Student: Which surface of the target does this nanobody cover?

Tutor: A mostly helical face and its neighbouring loops, on a winged helix-turn-helix domain-containing protein from Nocardioides. Every structure and binding effect we discuss is predicted by computation, not measured.

Student: Here are the sequences, each numbered sequentially along its chain.

Target: MLAVQDVRLDPETGQVWRGDDEIRLARKELQLLRALMARPGDIVTRGELMSEVWQTSFYTSSKTIDVHLGWLRRKLGDDPRNPTLITTHRGRGLRFETHAAGRGA

Starting nanobody: QVQLVESGGGLVQAGGSLRLSCAASGRTSSINVSGWFRQAPGKERDIVAAIDFVLRKIYYADSVKGRFTISRDNAKNTVYLQMNSLKPEDTAVYYCNALQRRRGSPRYFESWGQGTQVTVSS

Modelled complex:
């Protein structure tokens, strides 16, 4: 069970929750979320995400990631204009944010 | 809730063109993103193109970039996918998708059309 802030993901079943609500994700959205939640607070590079989720090192653009991220953020209720769960770090990658109040030490 | 109806699919020779339409009816004002997905036999359904009306961005899968164009006719609540220079690899059922805000929630949900078959012969 991966748990960061109020998001939980069961890697065996693929079930995802935001708080008490179960969230239905498409397979690529789930794989993207899982890759990010496995390293909470760390920047995961777009190259790592393409390799882990799309099993390819040959790509000319990370727009595939951005499109799936758009669906994922909205399904989680993460405001795409001002995200607080999954943040974009231009030139570096994506990070699933840890929140001090939502994460005990 | 919104209803999405795809049209414009068919059989076409490689190098040809097709234009898919996705007509939306019902509660269309809550649509934030419209997209086209496709599913070839034995494959996962995967994204082809999308318009994000909130962020004002257009996205294309790398495999279709430069060949496909997504657009919207606001007056008709219709989203189009212009498909040029078609390849046999483009053969799939094409689905229209919309992300709408769920009433009383910050979260969104998807609505899907029934799909339209596109077959590209070599």
């Amino acid at each position: 069970m991966l748990a960061v802030q109020d998001v939980r993901l069961d890697p065996e079943t693929g079930q995802v929750w935001r708080g008490d609500d179960e969230i239905r994700l498409a397979r690529k959205e789930l794989q993207l979320l899982r890759a990010l939640m496995a390293r909470p607070g760390d920047i995961v590079t777009r190259g790592e995400l393409m390799s882990e989720v799309w099993q390819t090192s040959f790509y000319t653009s990370s727009k595939t990631i951005d499109v799936h991220l758009g669906w994922l953020r909205r399904k989680l209720g993460d405001d795409p204009r001002n995200p607080t769960l999954i943040t974009t770090h231009r030139g570096r990658g994506l990070r699933f944010e840890t929140h001090a109040a939502g994460r005990g030490a | 809730q919104v209803q999405l109806v795809e049209s414009g699919g068919g059989l076409v020779q490689a190098g040809g063109s097709l234009r898919l339409s996705c007509a939306a009816s019902g509660r269309t004002s809550s649509i934030n993103v419209s997209g086209w997905f496709r599913q070839a036999p034995g494959k996962e359904r995967d994204i082809v193109a999308a318009i994000d009306f909130v962020l004002r961005k257009i996205y294309y899968a790398d495999s279709v970039k430069g060949r496909f164009t997504i657009s919207r006719d606001n007056a008709k609540n219709t989203v189009y996918l212009q498909m040029n220079s078609l390849k046999p690899e483009d053969t799939a059922v094409y689905y229209c998708n919309a992300l709408q805000r769920r009433r009383g929630s910050p979260r969104y949900f998807e609505s899907w059309g029934q799909g339209t078959q596109v077959t590209v012969s070599s």

How do they meet?

Tutor: Target Trp71 lies against the binder's framework and all three CDR loops. Nearby, target Arg74 and Lys75 form salt bridges with binder Asp52 and Glu110, respectively. This design is our first incumbent, the one each candidate is built from and compared with.

Student: What does G35L/L99I/E110R do?

Tutor: It underperforms badly in silico, with no reliable binding pose. In the incumbent, binder Gly35 grazes target Trp71, Leu99 rests on target Trp71 and Arg74, and Glu110 pairs with target Lys75. Reversing that charge or crowding the tryptophan could hurt, but the substitutions cannot be judged separately.

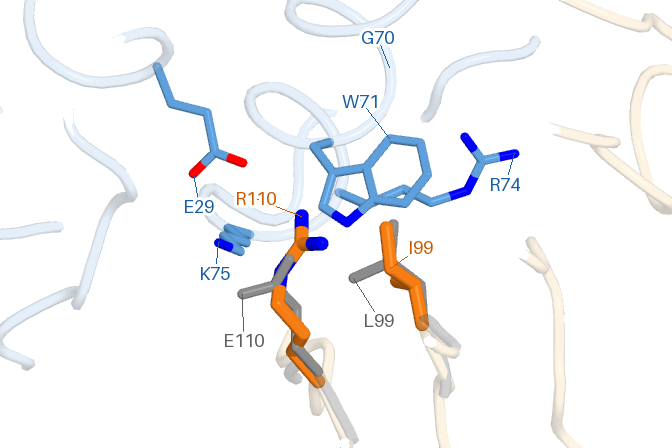
E110R and L99I laid onto the incumbent's pose near target Trp71, Arg74 and Lys75, with old side chains gray, new ones orange and target residues blue. In every panel, a dashed line is a polar contact in that particular model; the discussion ignores those that don't recur across predictions.

Student: And A50L/Y59I/Y108D?

Tutor: Predicted affinity is about the same, so the incumbent stays. In the binder's CDR2, Leu50 reaches target Val67 as well as Trp71, and Ile59 keeps the tyrosine's contact with Val67. In CDR3, Asp108 adds a salt bridge to target Arg74. These extra contacts bring no net gain.

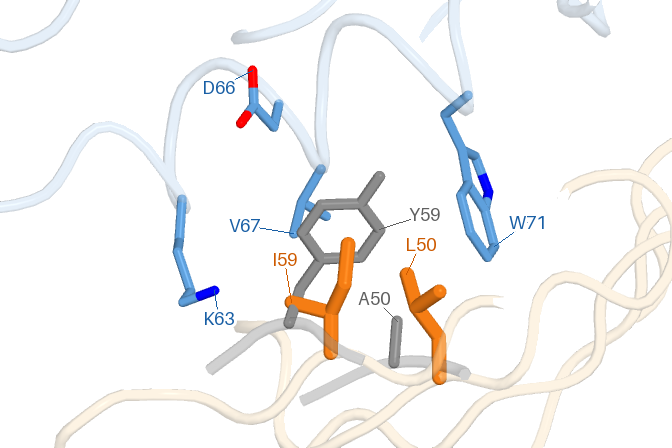
Y59I and A50L beside target Val67 and Trp71.

Student: What about Y108H alone?

Tutor: Predicted binding is stronger, and this becomes the incumbent. Like the tyrosine, binder His108 lies against target Arg74 and shares a backbone-to-backbone hydrogen bond with it. Binder Pro106 now touches target Gly77, so the smaller ring may let CDR3 settle differently, though the contacts explain little.

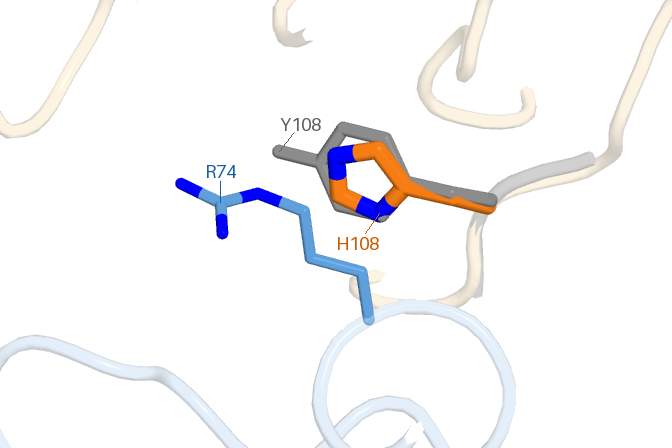
Y108H next to target Arg74.

Student: How does D52W/Y59H/L99I fare?

Tutor: The modelled interface deteriorates sharply, leaving no dependable pose. Binder Tyr59 touched target Val67, and Leu99 touched target Trp71, Arg74 and Lys75. My suspect is D52W, since a bulky neutral ring cannot replace the aspartate's salt bridge to target Arg74, but it is not isolated here.

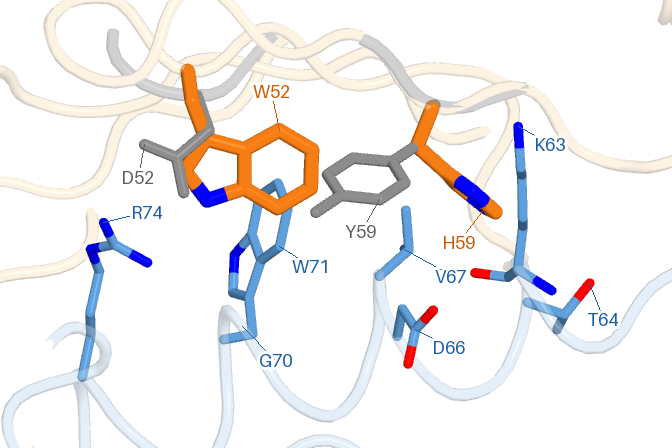
Y59H and D52W placed on the incumbent's pose near target Val67, Trp71 and Arg74.

Student: What happens with V33A/E110D?

Tutor: The pair is expected to enhance affinity, and both substitutions carry forward. Binder Asp110 keeps the salt bridge to target Lys75 but drops the hydrogen bond to Trp71. Binder Ala33 still touches that tryptophan while letting go of target Arg74. Elsewhere, binder Phe37, Ile47 and Asn97 stop packing on the tryptophan, and framework Asp46 gains hydrogen bonds to target Trp54 and His68. The shorter side chains may allow a shift in seating.

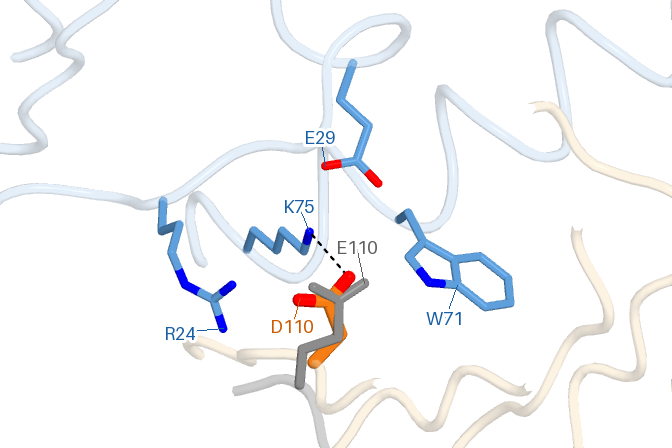
E110D among target Glu29, Trp71 and Lys75.

Student: And Y59Q?

Tutor: Predicted binding is essentially unchanged, and the tyrosine stays. Binder Gln59 holds on to target Val67 but loses Lys63, while binder Lys65 is no longer close to that like charge. Small losses and gains may cancel; the aromatic ring seems dispensable here.

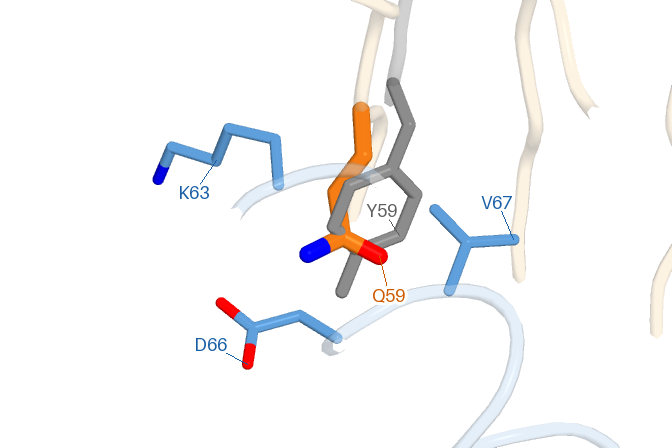
Y59Q near target Lys63 and Val67.

Student: What comes of S34F/V54W/N97M?

Tutor: It outperforms the incumbent in silico and replaces it. Binder Val54 only brushed target Arg74 and Arg81, whereas the tryptophan lies against both and against Pro80. A broad ring suits proline and the flat ends of arginines. Binder Met97 trades a hydrogen bond to target Trp71 for packing, and Phe34 makes no consistent contact. Binder Phe37 and Ile47 return to that tryptophan, and Asn32 hydrogen-bonds to target Arg74. The new ring at 54 plausibly helps, but the credit belongs to the set.

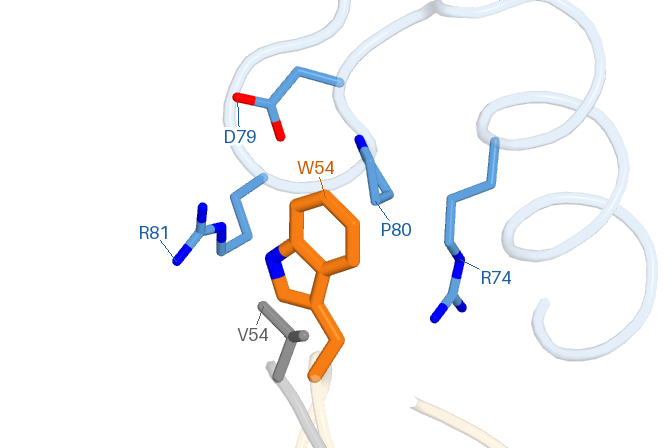
V54W beside target Arg74, Pro80 and Arg81.

Student: How about W54Y/R107T?

Tutor: Predicted affinity holds level, so neither is kept. Binder Tyr54 gives up target Arg74, stays against Pro80 and Arg81, and hydrogen-bonds to Asp79 and Arg81. Binder Arg107 had a salt bridge to target Asp21 but sat near the like charge of Arg18; threonine loses both and touches only target Ile23. These trades may offset each other.

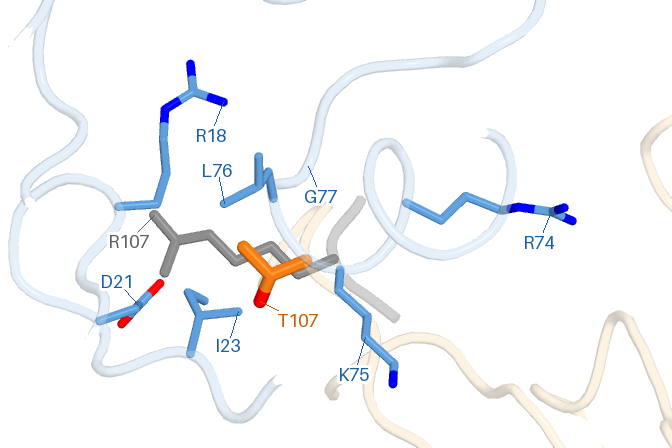
R107T near target Arg18, Asp21 and Ile23.

Student: What does A33V/L99I give?

Tutor: No real difference in predicted binding, and the incumbent stands. Binder Val33 presses on target Trp71, which the alanine hardly reached. Binder Ile99 keeps that tryptophan but loses target Arg74 and Lys75. Isoleucine is therefore tolerated here, which suggests it was not the sole cause of the earlier collapses.

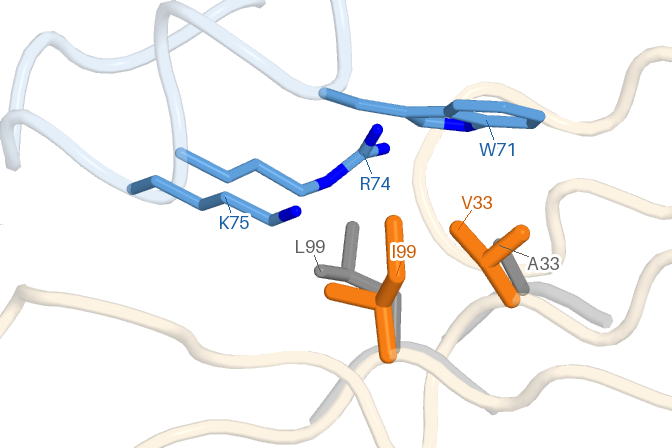
L99I and A33V around target Trp71, Arg74 and Lys75.

Student: And A33T/Y59P/D110E?

Tutor: Predicted binding is far weaker, and no credible pose emerges. Binder Ala33 sat lightly by target Trp71, and glutamate at 110 paired with target Lys75 in earlier designs. Proline is the likelier problem: it removes binder Tyr59's packing on target Lys63, Thr64 and Val67 and could distort the strand. That remains an inference.

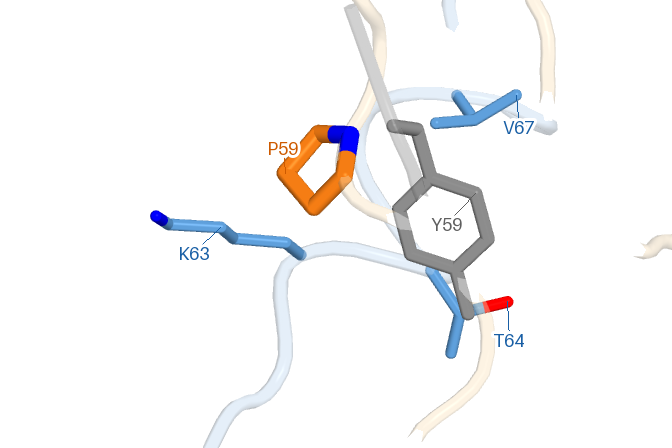
Y59P overlaid on the incumbent's pose by target Lys63, Thr64 and Val67.

Student: What about L55F/P106R?

Tutor: It performs on a par with the incumbent in silico and is not adopted. Binder Phe55 rests on target Pro80 just as leucine did, and binder Arg106 meets target Gly77, which the proline only skimmed. Neither larger side chain finds a new partner.

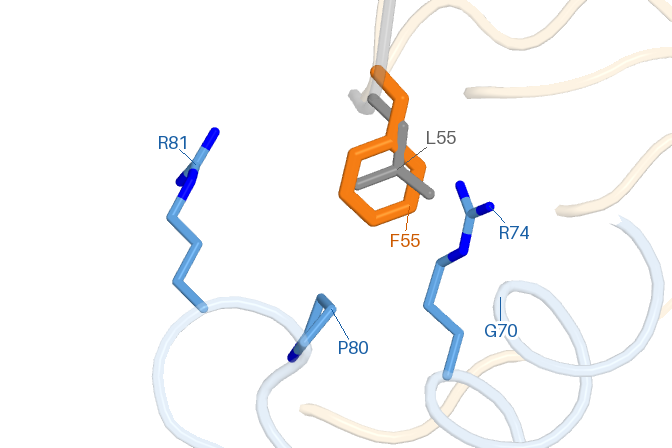
L55F beside target Pro80 and Arg81.

Student: How does L55P/Y59N/L99R turn out?

Tutor: It is expected to reduce affinity greatly, with no trustworthy pose. Binder Leu55 covered target Pro80, Tyr59 lay across target Val67 and its neighbours, and Leu99 nestled among target Trp71, Arg74 and Lys75. Arginine at 99 would bring positive charge to an already positive patch, though the proline could also disturb CDR2.

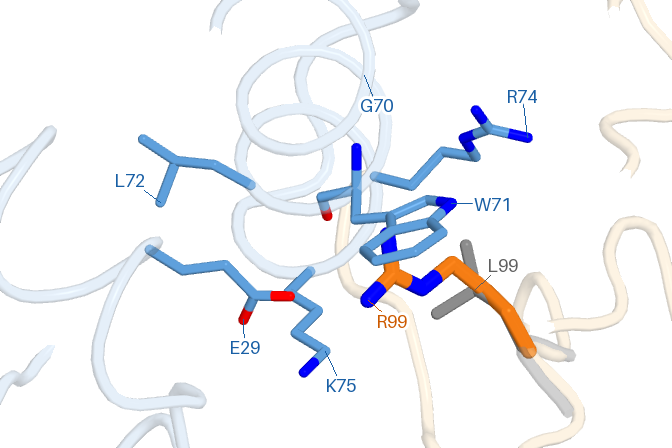
L99R set on the incumbent's pose among target Trp71, Arg74 and Lys75.

Student: And R107L by itself?

Tutor: Predicted affinity decreases steeply, and no convincing pose remains. Binder Arg107 lay against target Arg18, Asp21 and Ile23, with a salt bridge to the aspartate that leucine cannot make. Yet threonine also lacked that bridge and was tolerated alongside W54Y, so its loss is an incomplete explanation.

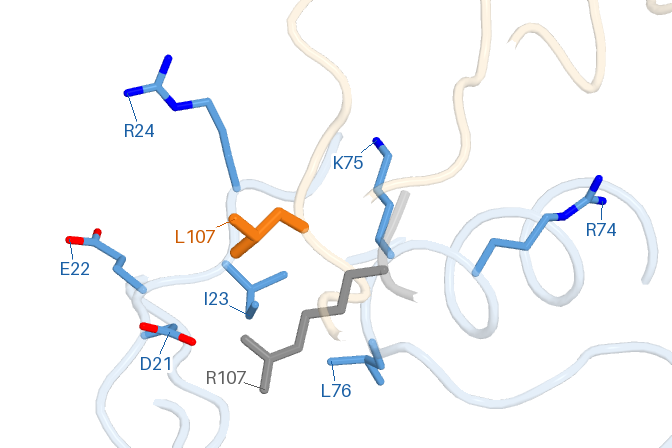
R107L laid onto the incumbent's pose near target Asp21 and Ile23.

Student: What about A33L/M97N/R107L?

Tutor: The modelled interface improves, making this the incumbent. Binder Leu33 packs against target Trp71, and Asn97 restores the hydrogen bond to it. Binder Leu107 now lies on target Arg18, Asp21, Ile23 and Leu76, without the arginine's charge repulsion, while binder Arg102 takes over the salt bridge to Asp21. Perhaps better anchoring at the tryptophan lets CDR3 rearrange. The same leucine fares very differently with different companions.

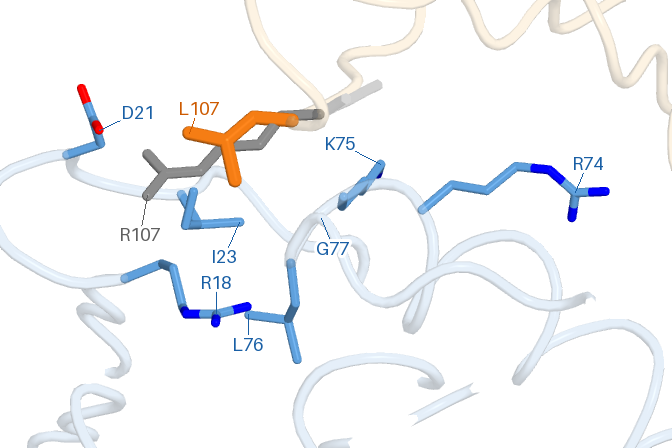
R107L among target Arg18, Asp21, Ile23 and Leu76.

Student: What does L33A/F34M/W54V do?

Tutor: Predicted binding is weaker, so it is set aside. Binder Ala33 still touches target Trp71, and position 34 remains marginal. Binder Val54 makes a backbone hydrogen bond to target Arg81 but loses the ring's packing on Arg74 and Pro80. Binder Phe37 and Ile47 also leave target Trp71, and Asn32 loses its bond to target Arg74. This roughly mirrors the earlier gain, consistent with a useful ring at 54, without isolating it.

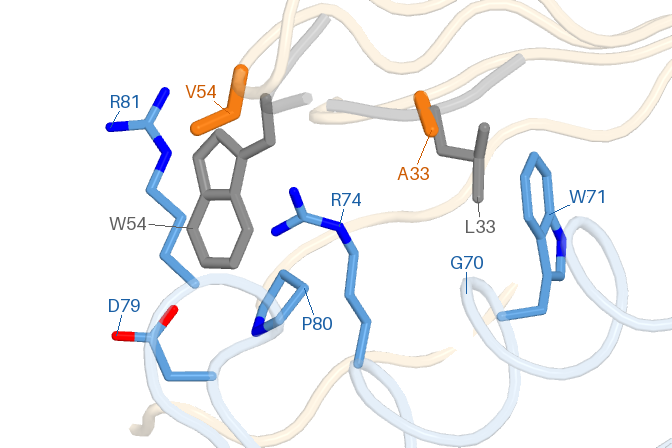
W54V and L33A near target Trp71, Arg74, Pro80 and Arg81.

Student: And F34Y/G35L/Y59F?

Tutor: The candidate underperforms heavily in silico, with no reliable pose. Binder Phe34 and Gly35 only skirted target Trp71, and phenylalanine should be able to preserve much of Tyr59's packing around target Val67. Both candidates containing G35L collapse, hinting that there is no room for leucine there, though it never appears alone.

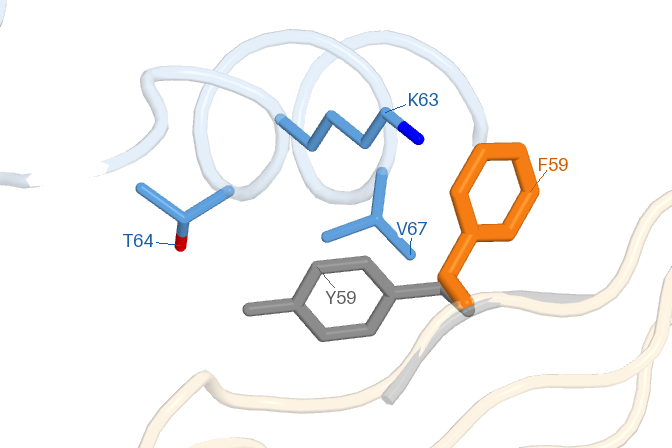
Y59F placed on the incumbent's pose by target Lys63, Thr64 and Val67.

Student: How does A50P/R102Y/D110L fare?

Tutor: Predicted affinity falls drastically, and no pose can be trusted. The substitutions remove the salt bridges from binder Arg102 to target Asp21 and from binder Asp110 to target Lys75. They also put proline where binder Ala50 meets target Trp71. Any of these could be responsible.

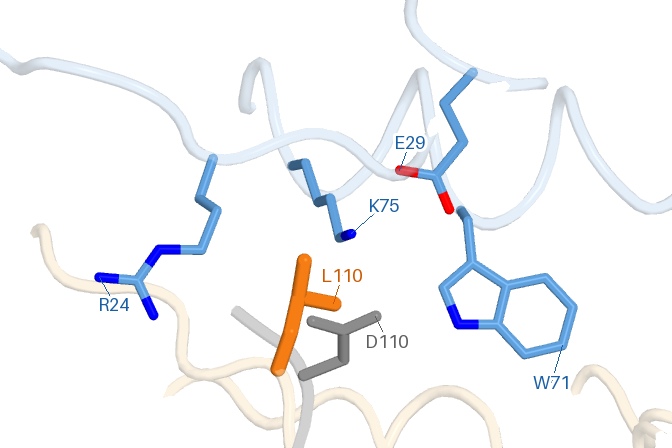
D110L overlaid on the incumbent's pose near target Glu29, Trp71 and Lys75.

Student: Which design comes out best overall?

Tutor: The one produced by A33L/M97N/R107L. Relative to the start it carries V33L/S34F/V54W/R107L/Y108H/E110D. Its modelled interface is confident, and its predicted binding is much stronger.

Final nanobody: QVQLVESGGGLVQAGGSLRLSCAASGRTSSINLFGWFRQAPGKERDIVAAIDFWLRKIYYADSVKGRFTISRDNAKNTVYLQMNSLKPEDTAVYYCNALQRRRGSPLHFDSWGQGTQVTVSS

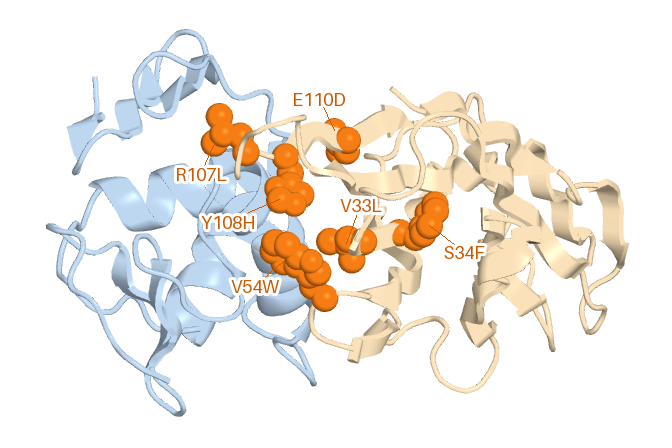
The final complex, with the target pale blue, the binder pale orange and side chains that differ from the start as orange spheres.

Student: So what does this target want from a binder?

Tutor: The predictions favor a largely nonpolar cradle for target Trp71, made of binder Leu33, Phe37, Ile47, Ala50 and Leu99, with Asn97 supplying a hydrogen bond. Around it, they favor complementary charges: binder Asp52 for target Arg74, an acid at 110 for target Lys75, and Glu44 for target Arg27.

At the edges, they favor an aromatic ring at binder 54 against target Pro80, and histidine at 108 against target Arg74. Leucine at binder 107 suits target Ile23 and Leu76, but only in the design with Leu33 and Asn97, where Arg102 pairs with target Asp21. Binder 59, over target Val67, tolerates isoleucine or glutamine as well as tyrosine.

They argue against bulk at binder 35, prolines in CDR2, positive charge at 99 or 110, and losing the acid at 52 or 110. Those warnings all come from combined substitutions, so each is a suspicion about an individual position.